Substitutions in a minibinder against a Hexamita inflata EF hand protein

The target, an EF hand domain-containing protein from Hexamita inflata: MLSTADTITYRYVFNELDYQQKGSLSLQQLQQALQSLDIALNQDQLNRILRTIDRNNDNQIQFNEFCQLLYICNYADPTDPIQVLFFAADENFNGKVDKQELYTLFKKLNITVNTVDVDRLFKKFGQEELTYIQFKELINKLK

The starting binder, 65 residues long: MRERFLRRRRRLRRLLRRIRSSGSRDAFRRFKEEFREPFEEFLAAFSSDEFRELLEELDHRRRRD

The two are predicted to dock like this:
Amino acid sequence: MLSTADTITYRYVFNELDYQQKGSLSLQQLQQALQSLDIALNQDQLNRILRTIDRNNDNQIQFNEFCQLLYICNYADPTDPIQVLFFAADENFNGKVDKQELYTLFKKLNITVNTVDVDRLFKKFGQEELTYIQFKELINKLK
Amino acid sequence: MRERFLRRRRRLRRLLRRIRSSGSRDAFRRFKEEFREPFEEFLAAFSSDEFRELLEELDHRRRRD
């Protein structure tokens, strides 16, 4: 769950990275900022970041995608891949994942899932949005 | 590893809170200094065999009958 105060903080950081005030960060700008922190990224690592957070595949990182990155870093246990997936999918930062968010995530990761199975599982839970526990159950049944 | 993850998360939360209170270039410099480890852990998670295996298991085109 991402508070209004957290969003204000993320805006400060984003604006410092976006020194040209374009409203987005190029992947090169992100890479340069990380290199100044002694974080060396190769092309495969940059591509994984892009696949996780670049919702429109334009190689630009919008403020909402930057917020997504920080959300994952702040809340997901990196040793739990289903939890990483959950927080990557939660685009409105409310601690729940709906069907559209799930499909958007799978599209970004180039994963084809059986939509009939997904629809059935959402109907079984009787909810439009899944908690992490329900999400974990759904993922385990889709495997 | 889990204890280090929890300490990193608490440290990142504290850092974000301080950035909010300072509102300056000093806040950005502190963010850059503290972001390295959480980001490296995140990259390691996405590069892990466990994550790759999960994605392969979910991909309908590669599911076993």
């Amino acid at each position: 769950m991402l508070s209004t105060a957290d969003t204000i903080t993320y805006r400060y950081v984003f604006n410092e990275l976006d020194y040209q005030q374009k409203g987005s960060l190029s992947l090169q700008q992100l890479q340069q900022a990380l290199q100044s922190l002694d974080i060396a990224l190769n092309q495969d690592q940059l591509n994984r970041i892009l696949r996780t957070i670049d919702r429109n595949n334009d190689n630009q990182i919008q403020f909402n995608e930057f917020c997504q990155l920080l959300y994952i870093c702040n809340y997901a246990d990196p040793t739990d891949p289903i939890q990483v997936l959950f927080f990557a999918a939660d685009e409105n930062f409310n601690g729940k994942v709906d069907k559209q968010e799930l499909y958007t995530l799978f599209k970004k990761l180039n994963i084809t899932v059986n939509t009939v199975d997904v629809d059935r599982l959402f109907k079984k839970f009787g909810q439009e949005e899944l908690t992490y526990i329900q999400f974990k159950e759904l993922i385990n049944k889709l495997k | 590893m889990r204890e280090r993850f929890l300490r990193r998360r608490r440290r990142l939360r504290r850092l974000l809170r301080r950035i909010r209170s300072s509102g300056s270039r000093d806040a950005f410099r502190r963010f850059k200094e503290e972001f390295r480890e959480p980001f490296e852990e995140f990259l390691a998670a996405f590069s892990s065999d466990e994550f790759r295996e999960l994605l392969e298991e979910l991909d309908h085109r590669r599911r076993r009958d």

The site is a long, largely hydrophobic surface. The binder's first helix lies against target Thr9, Tyr10 and Asn74. Its second runs past target Val13, Leu37, Ile49 and Cys73, while its third helix and tail reach target Leu85, Phe106 and Thr112. All structures and outcomes here come from prediction, with no binding measured. Each trial is compared with the parent sequence, the best design up to that point.

1. Does Glu33Ile strengthen the binder's hold on the target? No, predicted binding stays roughly where it was. Glutamate and isoleucine alike only graze target Leu37 from the second helix, so the hydrophobic side chain seems to have little to bury. Glu33 stays.

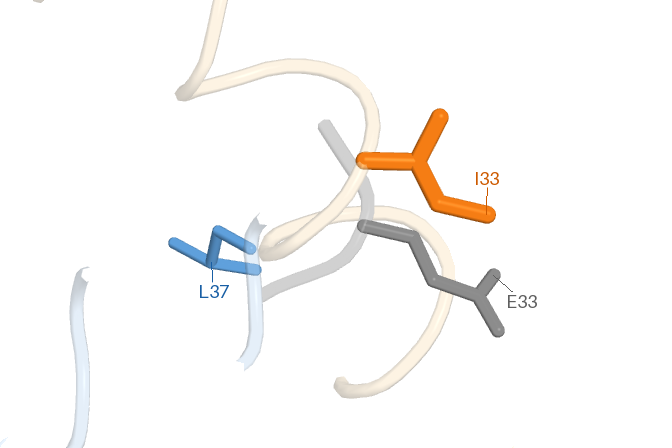
Glu33Ile beside target Leu37, with the old side chain in gray, the new one in orange and the target's residues in blue. Each close-up shows one of several predicted models, with close polar atoms joined by dashes; only those that persist from model to model count as bonds in the text.

2. Is Lys32Leu tolerated without loss of affinity? Yes, and predicted affinity even improves. This second-helix lysine hydrogen-bonds to target Ser36 and rests against target Leu37. Leucine keeps only the latter contact, and probably suits that nonpolar neighbour better. Binder Arg25 also gains a salt bridge to target Glu16. Leu32 enters the parent sequence.

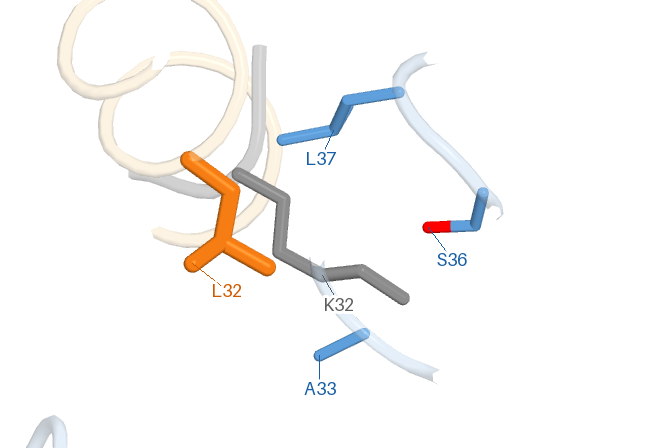
Lys32Leu with target Ala33, Ser36 and Leu37.

3. What does Phe35Leu do to complex formation? It is predicted to leave it essentially unaffected. In the middle of the second helix, phenylalanine touches target Leu70 and Cys73, whereas leucine reaches only Leu70. The smaller hydrophobic group appears sufficient but offers no advantage, so Phe35 remains.

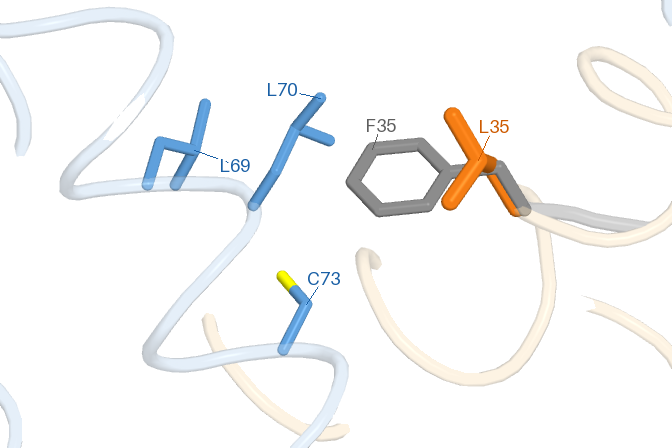
Phe35Leu with target Leu69, Leu70 and Cys73.

4. Does Ile19Leu/Phe39Leu tighten the binder's grip? No, modelled binding is about the same. In the first helix, Leu19 keeps isoleucine's contact with target Tyr12 and adds target Thr9. In the second, Leu39 retains target Leu41 but loses the ring's contacts with target Leu34 and Leu69. The substitutions may be neutral or may offset each other, and neither is kept.

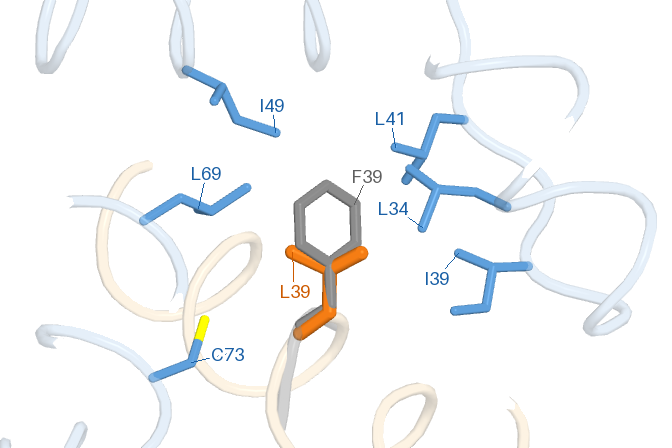
Phe39Leu among target Leu34, Ile39, Leu41, Ile49, Leu69 and Cys73.

5. Can the binder take Asp59Leu without losing affinity? No, predicted affinity falls sharply. Just past the third helix, Asp59 lies against target Ile111 and hydrogen-bonds to the backbone of target Thr112. A leucine side chain cannot form that bond, which may loosen the tail, but the variant cannot be placed reliably enough to tell. Asp59 stays.

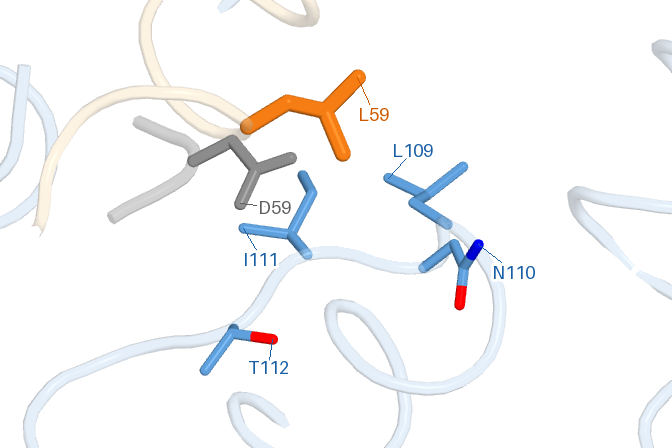
Asp59Leu beside target Leu109, Asn110, Ile111 and Thr112.

6. How does Phe31Gly affect complex formation? The complex is predicted to be disfavoured. Phe31 covers target Val13, while glycine makes no lasting contact, and binder Phe35 loses touch with target Cys73. Lost hydrophobic packing and a more flexible second helix are both plausible causes. Phe31 is retained.

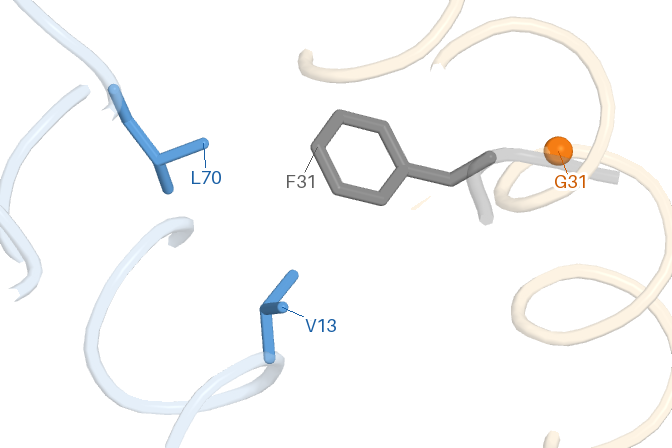
Phe31Gly with target Val13 and Leu70.

7. Does Arg61Val strengthen binding? No, computed binding hardly moves. This tail arginine hydrogen-bonds to target Thr112 and the backbone of target Asn110. Valine loses both bonds but preserves the packing against Thr112, which suggests that the bonds add little. The parent sequence keeps Arg61.

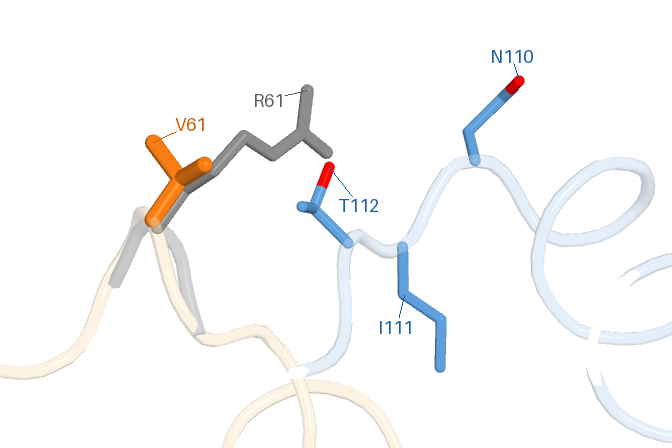
Arg61Val beside target Asn110, Ile111 and Thr112.

8. Is Phe42Ile tolerated with affinity intact? Yes, and affinity is expected to rise. From the second helix, phenylalanine contacts target Ile49, Leu69, Ile72 and Cys73. Isoleucine keeps Ile72 and Cys73 and picks up target Pro78, while binder Phe39 now reaches target Cys73 too. A more compact side chain may let these neighbours fit together better. Ile42 is carried forward.

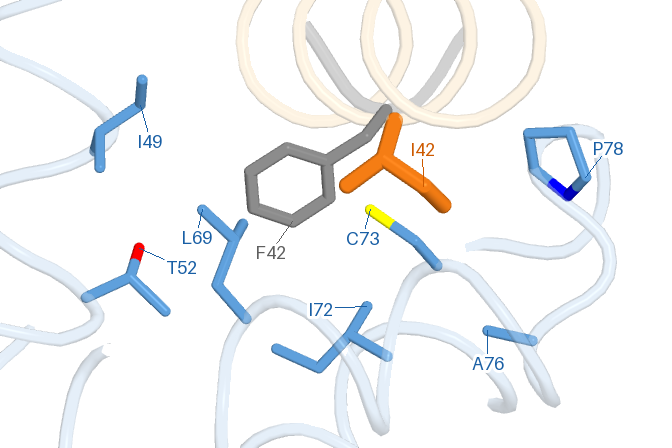
Phe42Ile among target Ile49, Leu69, Ile72, Cys73 and Pro78.

9. What outcome would you predict for Leu16Gln? Complex formation is predicted to be favoured. In the first helix, leucine sits against target Thr9 and Tyr10. Glutamine keeps Thr9, gives up Tyr10 and hydrogen-bonds to target Asp6, so an amide seems to suit this partly polar patch. Elsewhere, binder Arg8 gains a hydrogen bond to target Asn74 as binder Arg13 loses one to target Tyr75. Gln16 joins the parent sequence.

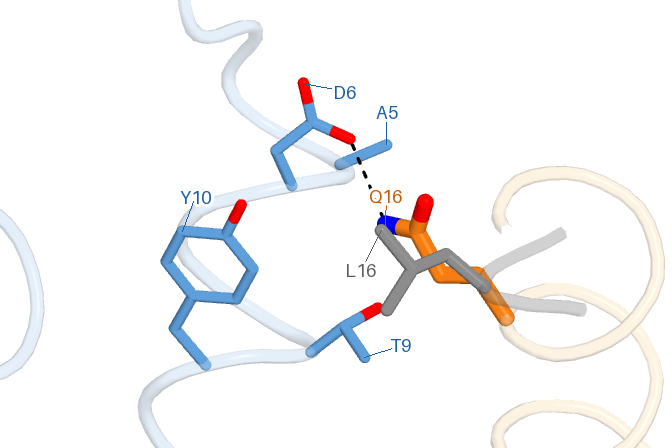
Leu16Gln with target Ala5, Asp6, Thr9 and Tyr10.

10. Does Leu58Lys improve the hold on the target? No, predicted binding gets much weaker. Leu58, in the third helix, nestles among target Phe106, Ile139, Leu142 and Lys143. The variant has no dependable bound arrangement, but the likely problem is a positive charge forced into a hydrophobic pocket beside another lysine. Leu58 stays.

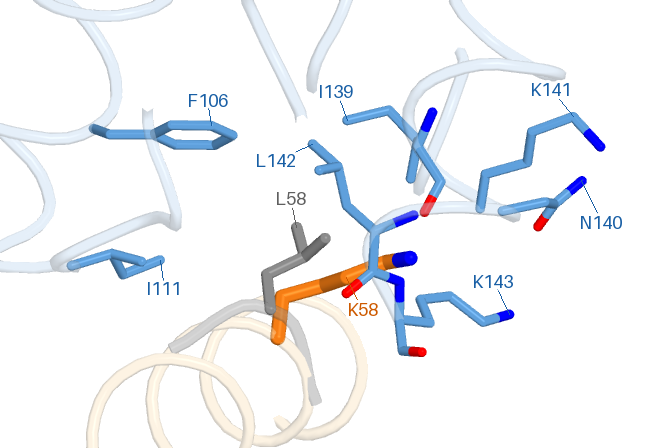
Leu58Lys laid onto the parent's pose, near target Phe106, Ile139, Leu142 and Lys143.

11. Is Arg25Gly/Glu33Lys tolerated without loss of affinity? No, modelled affinity drops. Arg25 brushes target Ser36 and Leu37, and glycine has no stable contact. Position 33 trades a glancing contact with target Ile39 for one with target Leu37. Such marginal contacts explain little, although glycine could fray the second helix and the charge reversal could also matter. Both are discarded.

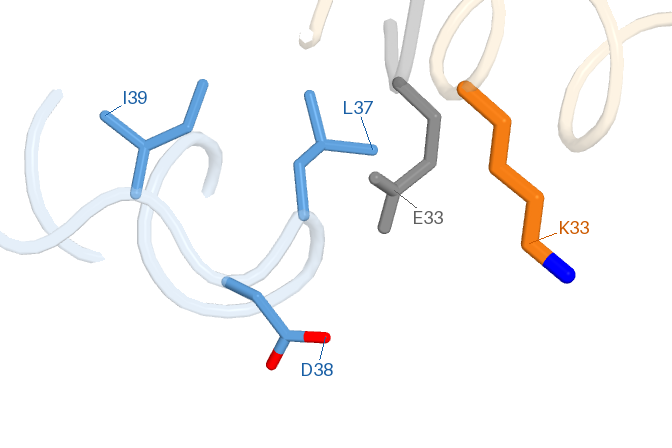
Glu33Lys beside target Leu37, Asp38 and Ile39.

12. What does Leu32Ile do to complex formation? It is predicted to disfavour it. Isoleucine keeps leucine's contact with target Leu37 and adds target Ile39. However, binder Arg8 and Phe35 let go of target Asn74, and binder Asp59 loses its bond to target Thr112. Branching next to the backbone may seat the helix differently, implying that shape matters as well as hydrophobicity. Leu32 remains.

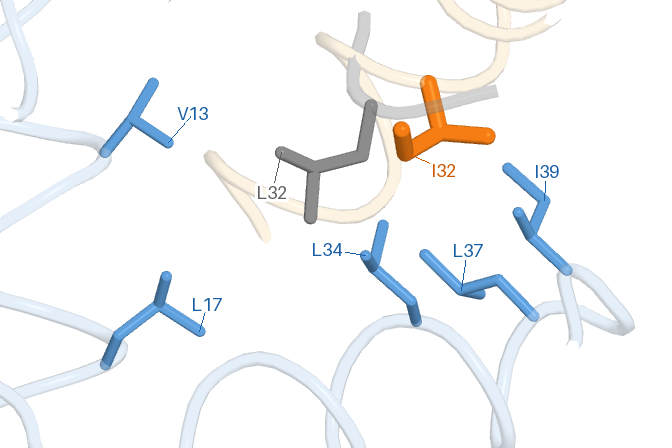
Leu32Ile among target Val13, Leu17, Leu34, Leu37 and Ile39.

13. Does Leu32Ser/Glu40Val strengthen binding? No, binding is computed to weaken. Serine still touches target Leu37 but offers less nonpolar surface than leucine. Further along the second helix, valine exchanges glutamate's hydrogen bond to target Gln45 for packing against target Ile39. The binder shifts, and its Phe28 leaves target Val13. Neither substitution can be blamed alone, and neither is kept.

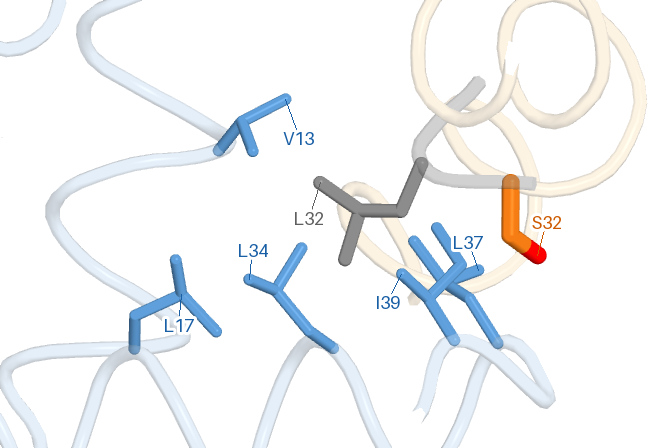
Leu32Ser among target Val13, Leu17, Leu34, Leu37 and Ile39.

14. Is affinity preserved with Phe39His/Leu43His? No, a large loss is predicted. In the parent, Phe39 meets target Ile49, Leu69 and Cys73, and Leu43, a helical turn away, meets target Arg48 and Ile49. The variant's position on the target is uncertain. Polar histidine rings probably suit this greasy surface poorly, though their separate effects are unknown. The parent sequence stands.

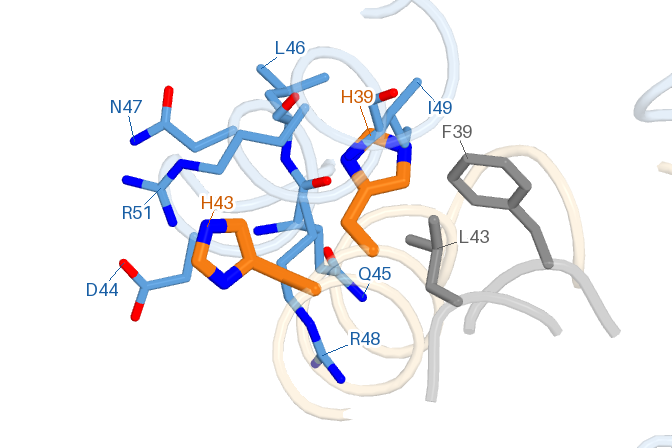
Phe39His/Leu43His laid onto the parent's pose, near target Gln45, Leu46, Arg48 and Ile49.

15. How does complex formation respond to Gly23Ala? It is predicted to be disfavoured. In the loop after the first helix, glycine only skims target Tyr12, whereas alanine packs against it and hydrogen-bonds to it through the backbone. These gains do not explain the result. The turn may need glycine's flexibility, and binder Arg8 also loses its bond to target Asn74. Gly23 stays.

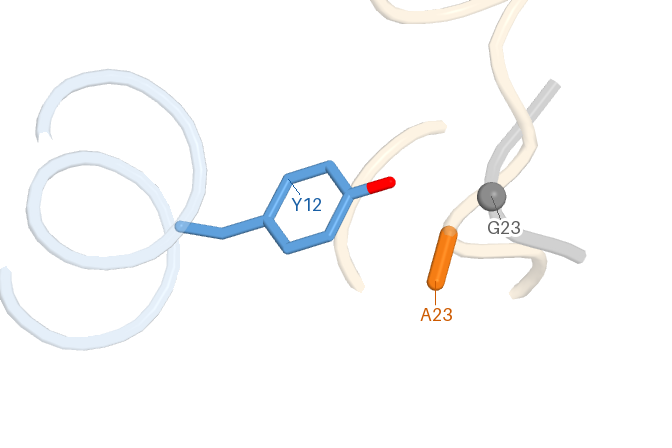
Gly23Ala beside target Tyr12.

16. Does Arg36Met give a firmer hold? No, predicted binding is far weaker. From the second helix, arginine hydrogen-bonds to the backbone of target Ala40. Methionine instead lies against target Ile39 and Leu41, while binder Arg8 and Phe35 lose target Asn74. Nonpolar packing apparently cannot replace what arginine offers this target loop, and Arg36 is retained.

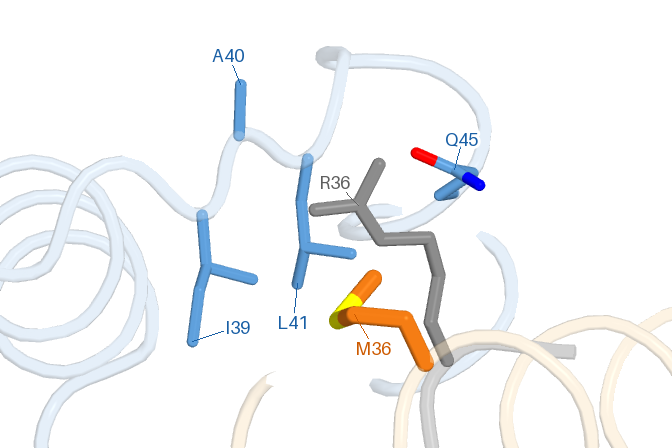
Arg36Met with target Ile39, Ala40, Leu41 and Gln45.

17. Is Glu40Ala/Asp65Arg tolerated without loss of affinity? Yes, and computed affinity improves. Alanine gives up glutamate's hydrogen bond to target Gln45 and scarcely reaches it, while the binder's last residue has no persistent contact in either form. Elsewhere, binder Phe5, Ile19 and Phe28 gain contacts with target Tyr75, Thr9 and Tyr12, respectively. The local contacts leave the benefit unexplained, though alanine's helical preference or the altered charge may help. Both enter the parent sequence.

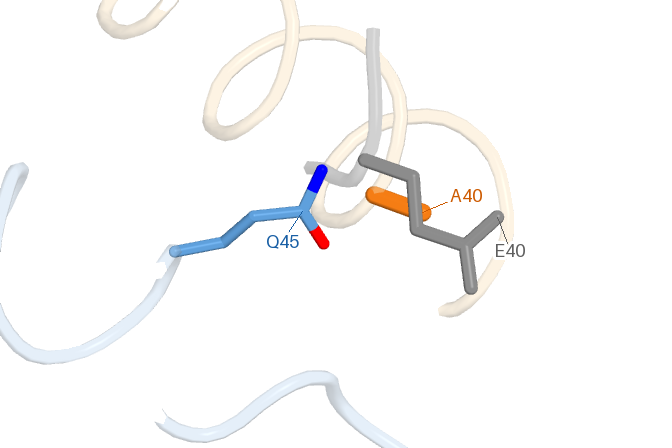
Glu40Ala beside target Gln45.

18. What would you expect from Arg20Ala/Glu33Arg? Complex formation is predicted to be strongly disfavoured. In the first helix, Arg20 rests on target Ile8 and hydrogen-bonds to target Thr9. Alanine touches target Ala5 and Ile8 without that bond, and binder Gln16 loses its bond to target Asp6. Arg33 loses glutamate's faint contacts with target Leu37 and Ile39. Weaker polar anchoring is plausible, but a positive charge at position 33 may contribute, as it may in trial 11. Neither is kept.

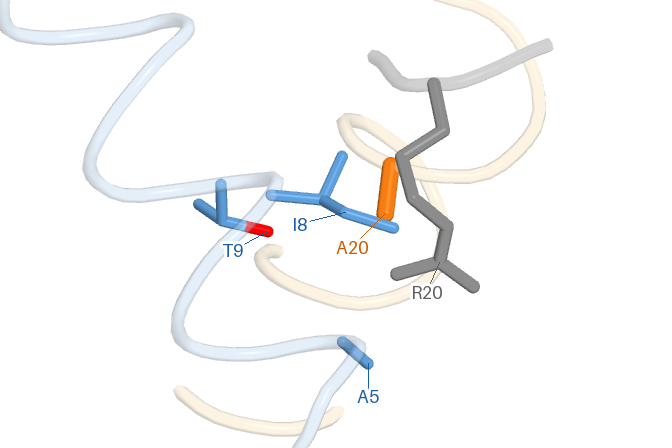
Arg20Ala with target Ala5, Ile8 and Thr9.

19. Does Phe39Leu on its own strengthen binding? No, predicted binding stays about level. Leucine preserves the ring's contacts with target Leu69 and Cys73, and swaps target Leu41 and Leu46 for target Leu34 and Ile39. Together with trial 4, this suggests that a hydrophobic side chain here need not be aromatic. Phe39 remains.

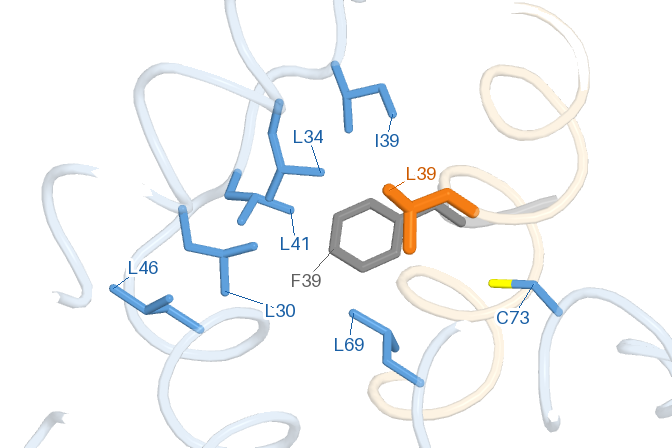
Phe39Leu among target Leu34, Ile39, Leu41, Leu46, Leu69 and Cys73.

The best design comes from trial 17, carries Leu16Gln/Lys32Leu/Glu40Ala/Phe42Ile/Asp65Arg and is predicted to bind far better than the start, with a confidently modelled interface: MRERFLRRRRRLRRLQRRIRSSGSRDAFRRFLEEFREPFAEILAAFSSDEFRELLEELDHRRRRR

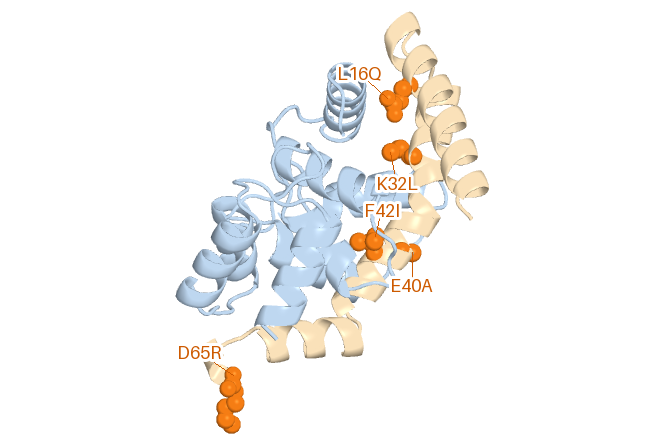
The whole final complex, with the target in pale blue, the binder in pale orange and the side chains that differ from the start as orange spheres.

Against this target, the predictions favour a well-fitted hydrophobic face along the binder's second and third helices. That means Phe31 over target Val13, leucine rather than lysine or isoleucine at 32, isoleucine rather than phenylalanine at 42, and Leu58 in the pocket by target Phe106. Binder positions 35 and 39 accept either phenylalanine or leucine. Binder Phe46, Phe51, Leu54 and Leu55 continue this face, although their preferences are untested.

Around that face, the predictions favour polar side chains: binder Gln16 and probably Arg20 by target Asp6 and Thr9, binder Arg36 by target Ile39, and binder Asp59 on the backbone of target Thr112. Binder Ala40 and Arg65 are favoured as a pair. The changes to avoid are lysine at 58, histidines together at 39 and 43, glycine at 31, alanine in place of the loop's Gly23, and nonpolar replacements such as methionine at 36 or leucine at 59.